# Designing a nanobody against N-alpha-acetyltransferase 20

The target is N-alpha-acetyltransferase 20: MTTIRQFTCDDLFLFNNVNLDPLTETYGLSFYLQYLAHWPEYFQVAESPNGDIMGYIMGKAEGLQGNWHGHVTALTVAPEYRKLGVAATLMSGLEHISEKKQAYFVDLFVRVSNKVAVDMYKRLGYSVYRRVLEYYFGDPDEDAFDMRKALSRDVEKKSVIPLAHPVRPEDVD

The starting nanobody, numbered sequentially along its chain: QVQLVESGGALVQPGGSLRLSCAASGFTILAQQARWYRQAPGKEREWVAGMDEGPDSTSYEDSVKGRFTISRDDARNTVYLQMNSLKPEDTAVYYCNVFTNGSYWGQGTQVTVSS

The predicted pose of the binder on its target:
């Protein structure tokens, strides 16, 4: 039976290929620790009966007034545990926390080329709100979809009405 | 109250170095995308450097690649631009931009590179 629990500092040992390497790079460790410090309730782990980490989610609550929302920063499911509903369970938990915080919506950014993830988020009730040009840095840079799911506080579902045109990050209001 | 304040602009000789700072108040830069722009006299504002919300993802305009480094210190709520091997062409007002759900701008800091 899968257990959902809060991520702790000890779990950094369980990401040996990723998280132990950040111990030699202060910047990477600081990223995870800052999330634990600021939004611990959003940092959740799916654990197998054997104690294996099946996946995790990192997120935050942010925004002013009508833009108060939950945000999915990272969602990771180990390959051997995919198609078991782990991603849906982790996302549902973040949405539930966001509802308790009276957020209007949950959003996330995803590479426009990542059709698997885009399709998965659509099945979870997310829709493309806007395309953000050159959001992901690389060689070449890549656009993001800003995908949103309205929560119960957004009665009129105004937060998910899509924008007609792509936007650049510096031009977003 | 949300505010970004750039500092560190100065007059320097060609080949010199400067470190620009962009201090945020009223919000945290943690998990936000940050960018630097510059505007030379009589020219349009142009993108210089950017970094994603996570570590290790940075990008640079070709003319500054290898000379400029964008970084941040989440504990000090500050974004930096380290500028080395400065050239007269780098003379401009430098602006910090932080993107979240919206976009925040500073007022700029003047960098002048001349002998």
């Amino acid at each position: 039976m899968t257990t959902i629990r809060q991520f702790t500092c000890d779990d950094l040992f369980l990401f040996n290929n990723v998280n132990l390497d950040p111990l030699t790079e202060t910047y990477g460790l600081s990223f995870y620790l800052q999330y634990l410090a600021h939004w611990p309730e959003y940092f959740q782990v799916a654990e197998s009966p054997n104690g294996d980490i099946m996946g995790y989610i990192m997120g935050k609550a942010e925004g002013l007034q009508g833009n108060w929302h939950g945000h999915v920063t990272a969602l990771t499911v180990a390959p051997e545990y995919r198609k078991l509903g782990v991603a849906a369970t982790l996302m549902s938990g973040l949405e539930h926390i966001s509802e308790k915080k009276q957020a209007y919506f949950v959003d996330l950014f995803v590479r426009v080329s990542n059709k698997v993830a885009v399709d998965m988020y659509k099945r979870l009730g997310y829709s493309v709100y806007r395309r953000v040009l050159e959001y992901y840095f690389g060689d070449p840079d890549e656009d993001a979809f800003d995908m949103r799911k309205a929560l119960s506080r957004d009665v009129e579902k105004k937060s998910v009405i899509p924008l007609a045109h792509p936007v650049r990050p510096e031009d977003v209001d | 109250q949300v505010q970004l304040v750039e500092s560190g602009g100065a007059l320097v000789q060609p080949g010199g170095s400067l470190r620009l700072s962009c201090a945020a108040s009223g919000f945290t830069i943690l998990a936000q995308q940050a960018r630097w722009y510059r505007q030379a006299p009589g020219k349009e504002r142009e993108w210089v450097a950017g970094m994603d919300e996570g570590p290790d993802s940075t990008s640079y305009e070709d003319s500054v690649k290898g000379r400029f480094t964008i970084s941040r210190d989440d504990a000090r709520n500050t974004v930096y631009l380290q500028m080395n091997s400065l050239k007269p062409e780098d003379t401009a007002v430098y602006y910090c931009n932080v993107f979240t759900n919206g976009s925040y701008w500073g007022q700029g800091t003047q960098v002048t590179v001349s002998s």

All structures and outcomes here are computed, so every statement about binding is a prediction, not a measurement.

## The CDR1 and CDR2 strands

What do R35S and G50S do together? Binder R35 hydrogen-bonds to the backbone of target E134 and lies against F137 and P169, while binder G50 only grazes F137.

Result: Predicted binding is greatly reduced, and no reliable pose emerges. Losing the arginine's reach may matter, but the pair cannot be separated. The starting design remains the parent, the best so far on which each candidate is built.

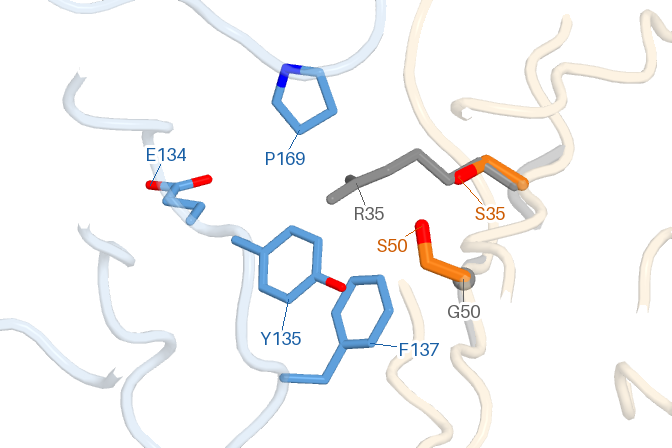
R35S and G50S laid onto the parent's pose near target E134, F137 and P169, with old side chains gray, new ones orange and target residues blue. Each close-up shows one of several predicted models, with close polar atoms joined by dashes; some don't hold up in repeat predictions, and the text doesn't count them.

How does M51F fare? Binder M51, in CDR2, has only marginal contact with target F137.

Result: The substitution is strongly disfavored by the calculation and set aside. The pose becomes uncertain, which the methionine's slight contact does not explain.

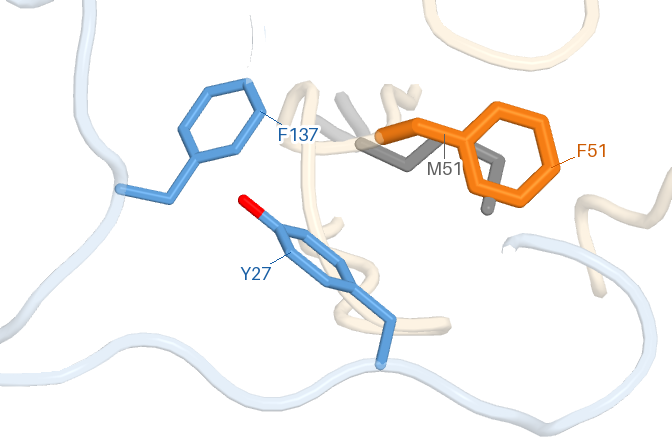
M51F with target Y27 and F137.

## CDR3 and its surroundings

What follows from N101T? Binder N101 rests on target H69, and its backbone hydrogen-bonds to R130.

Result: Predicted affinity increases, and this candidate becomes the parent. T101 keeps the backbone bond and lies against target N67 instead, while binder P55 and S103 lose their packing on target Y27 and E170. A compact, branched side chain may fit better here.

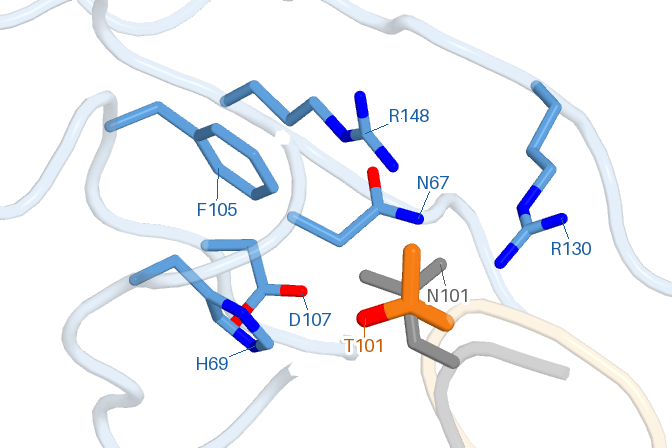
N101T with target N67, H69, D107 and R130.

What about Q32R with N97Y? In the binder, Q32 of CDR1 hydrogen-bonds to target E62, and N97 of CDR3 just brushes P169 and E170.

Result: The pair is predicted to diminish binding sharply and is dropped. R32 forms a salt bridge with target E62 but approaches the positive K60. Y97 lies against target P169 and E170 and bonds to the P169 backbone. Charge repulsion or crowding could outweigh these gains, though neither substitution is isolated.

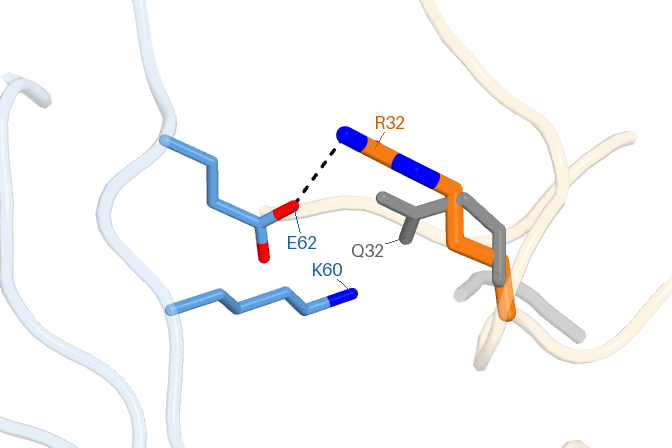
Q32R with target K60 and E62.

## Around target F137 and P169

What happens with R35L alone? The binder's arginine spans target F137 and P169 to bond with the E134 backbone.

Result: It is computed to be highly unfavorable, with no dependable pose, so R35 stays. Leucine is shorter and its side chain cannot donate a hydrogen bond, which suggests that hydrophobic bulk is not enough.

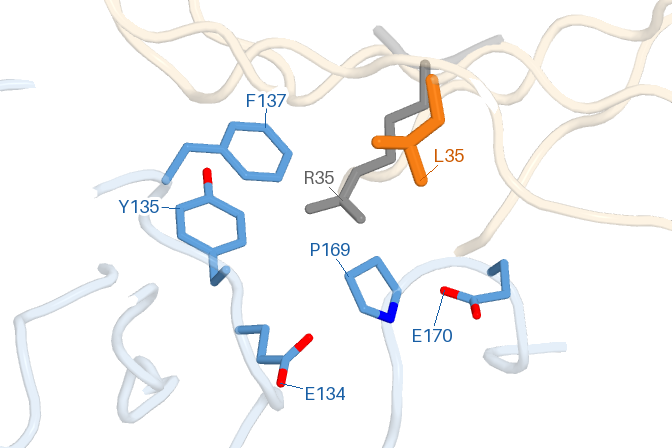
R35L with target E134, F137 and P169.

What does an extra methylene do in D52E? Binder D52, in CDR2, sits against target F137.

Result: Predicted binding is improved, and E52 joins T101 in the parent. Glutamate contacts both Y136 and F137 of the target and hydrogen-bonds to the F137 backbone. The added length probably brings the same charged group within bonding distance.

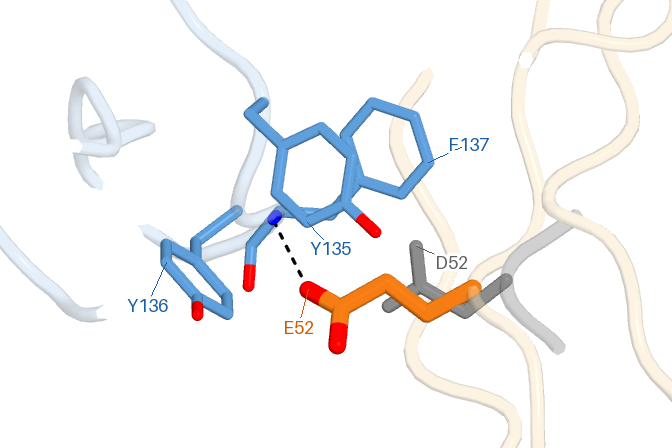
D52E with target Y135, Y136 and F137.

And R35G? This removes the binder side chain that engages target E134, F137 and P169.

Result: Predicted affinity decreases steeply, and the parent stands. G35 makes no stable contact, and new contacts elsewhere, including a bond from binder E53 to target Y35, do not compensate. Serine, leucine and glycine all lack arginine's long, hydrogen-bonding side chain, the likely common cause.

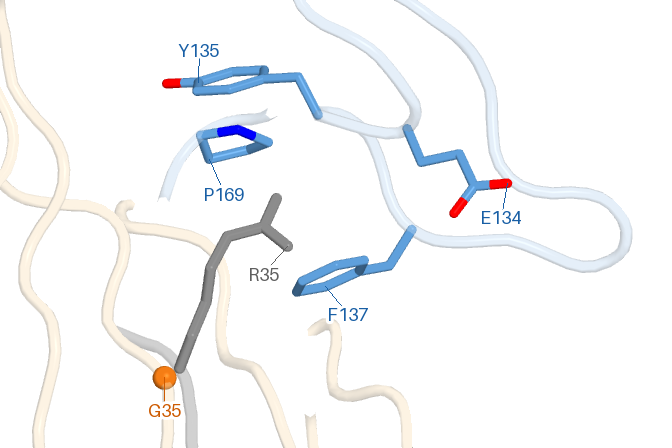
R35G with target E134, Y135, F137 and P169.

What does reversing a charge with E52K do? Binder E52 lies along target Y136 and F137 and bonds to the F137 backbone.

Result: The calculation disfavors it, so E52 is kept. Lysine still touches target F137 and gains a salt bridge with E25, but loses Y136 and the backbone bond. Those contacts, which aspartate also lacked, appear to be worth more than the salt bridge.

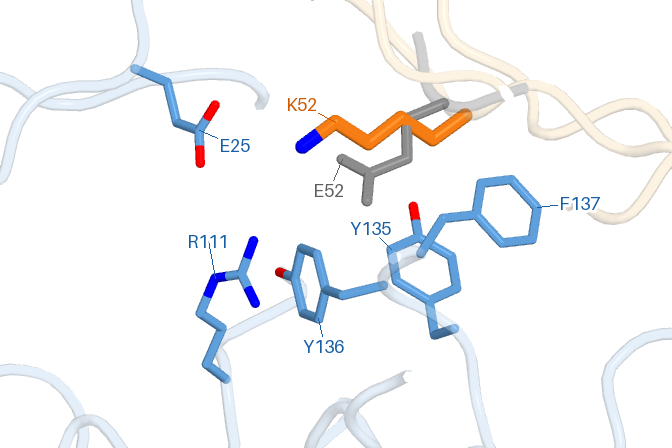
E52K with target E25, Y136 and F137.

How is S103E received in CDR3? In the current parent, binder S103 hydrogen-bonds to the backbone of target P169.

Result: Predicted binding falls heavily, no trustworthy pose is found, and the serine stays. A larger, negative side chain may be repelled by target E170 and D171.

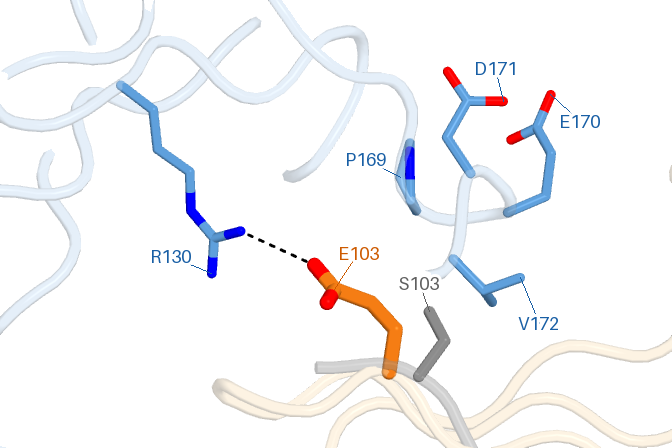
S103E with target P169, E170, D171 and V172.

What comes of S57I? Binder S57, in CDR2, makes only glancing contact with target F137.

Result: Predicted binding is essentially unchanged, and the parent is retained. Isoleucine hardly reaches F137 either, so its hydrophobic surface probably goes unused.

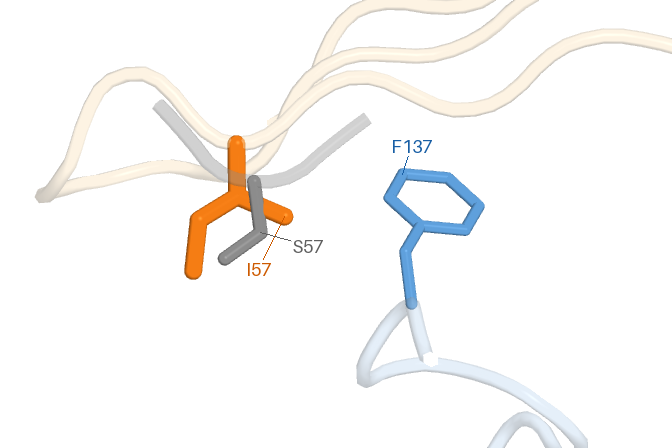
S57I with target F137.

What does an aromatic ring do in Q33F? Binder Q33, in CDR1, lies against target Y135 and F137 and hydrogen-bonds to the Y135 backbone.

Result: The substitution is computed to be very unfavorable and is not kept. The ring meets target Y135 and P169 but gives up F137 and the hydrogen bond, and binder L30 leaves target F31. Even among aromatic neighbors, this position seems to need a polar tip.

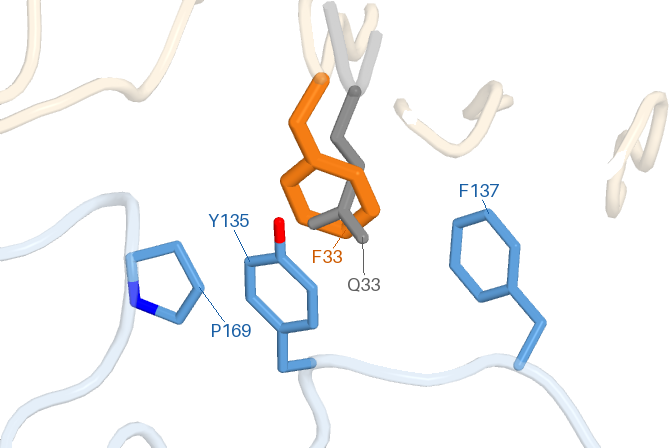
Q33F with target Y135, F137 and P169.

## The loops facing target E25, E62 and H69

What do G54N and G102N do together? Binder G54, in CDR2, skims target F31, and G102, in CDR3, skims V172 and D173.

Result: The pair is predicted to boost binding, and both enter the parent. N54 lies against target E25 and Y27, hydrogen-bonding to E25 and the T26 backbone, while N102 makes only faint contacts. The pose also shifts: binder V2 gains target L64 and binder T28 gains H38 and W39, while binder A31, Q33 and F99 lose W39, F137 and F109 respectively. N54's bonds are a plausible reason, but neither substitution can take sole credit.

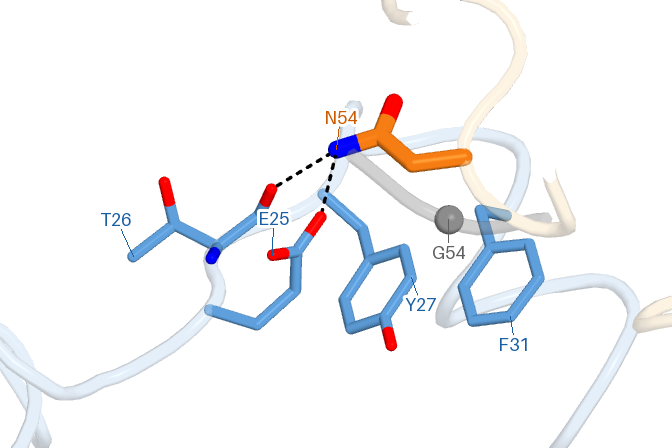
G54N with target E25, T26, Y27 and F31.

What about Q32K by itself? In the shifted pose, binder Q32 is only loosely in touch with target K60 and E62.

Result: Predicted affinity decreases greatly, so Q32 remains. Like arginine, lysine forms a salt bridge with target E62 while coming close to K60, and repulsion may offset the gain. Binder T28 also loses target H38, and binder L30 loses F31 and Y35.

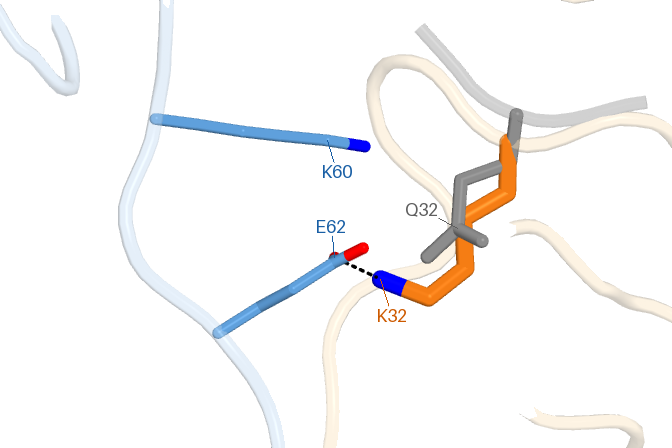
Q32K with target K60 and E62.

What does removing a methyl group do in T101S? Binder T101 now hydrogen-bonds to target H69 and D107, presses against both and F105, and keeps its backbone bond to R130.

Result: Predicted binding is reduced, and threonine is retained. Of those contacts, serine keeps only the backbone bond. The methyl probably supplies packing and orients the hydroxyl, consistent with threonine also being favored over asparagine.

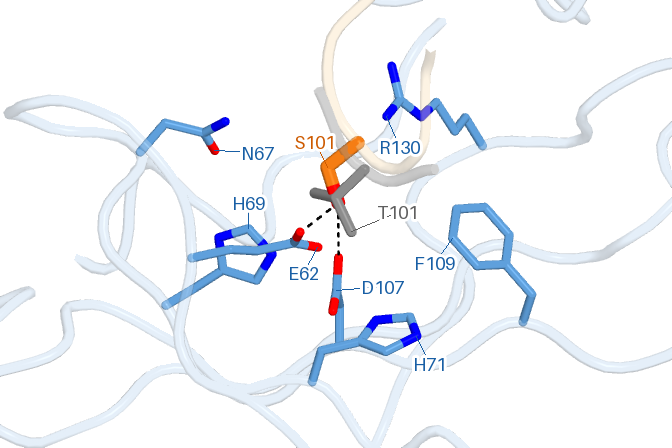
T101S with target H69, D107 and R130.

And the neighboring T100S? Binder T100 hydrogen-bonds to target E62.

Result: This candidate is disfavored by the calculation, leaving the parent as it was. Serine keeps the bond, so the local contacts do not explain the outcome. Binder T28 and L30 lose packing on target H38, F31 and Y35, but they do so with Q32K and T101S too, so that loss is not specific to this position.

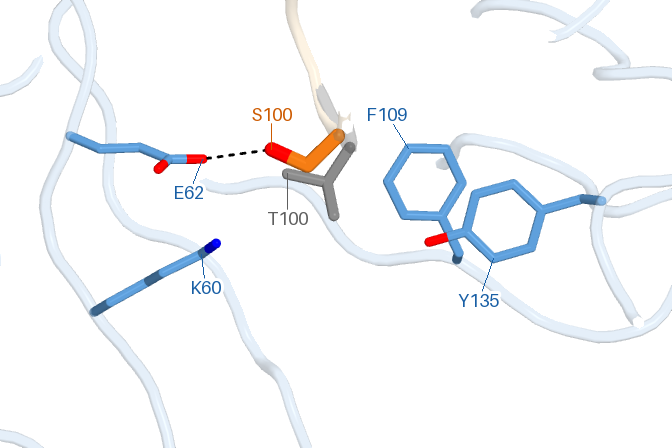
T100S with target K60, E62, F109 and Y135.

## The whole interface

The best design carries D52E, G54N, N101T and G102N. Its modelled interface is confident, and its predicted binding is greatly improved over the start.

Its sequence is: QVQLVESGGALVQPGGSLRLSCAASGFTILAQQARWYRQAPGKEREWVAGMEENPDSTSYEDSVKGRFTISRDDARNTVYLQMNSLKPEDTAVYYCNVFTTNSYWGQGTQVTVSS

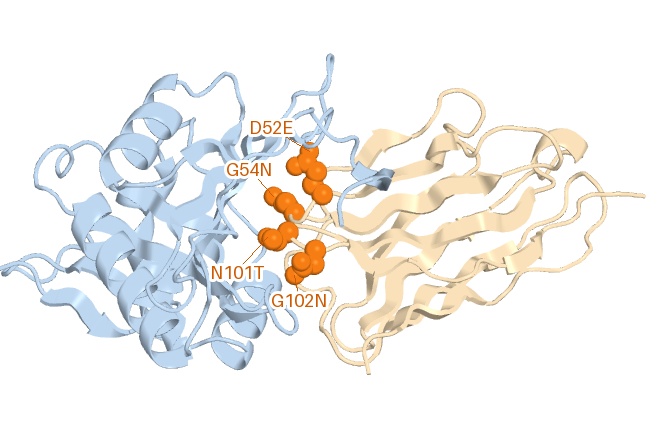
The final complex, with the target pale blue, the binder pale orange and side chains that differ from the start as orange spheres.

What does this target want from a binder? The predictions favor side chains that lie along its E134 to F137 loop and hydrogen-bond to the backbone: arginine at binder position 35, glutamine at 33 and glutamate at 52. In CDR3, they favor threonine at 100, facing target E62, and at 101, facing H69 and D107. Asparagines at binder 54 and 102 are favored as a pair, with N54 bonding to target E25 and T26.

Other modelled contacts were never tested by substitution. Binder L30 and A31 cover the target helix around F31 and Y35, binder F99 meets Y135, P169 and V172, and binder Y37 and W105 meet E170.

The predictions argue against shortening binder R35, placing a positive charge at 32 or 52, putting phenylalanine at 33 or 51, or adding glutamate at 103. Isoleucine at 57 brings no computed gain. Across these candidates, the calculation tends to favor well-placed hydrogen bonds with close packing over new salt bridges or added hydrophobic bulk.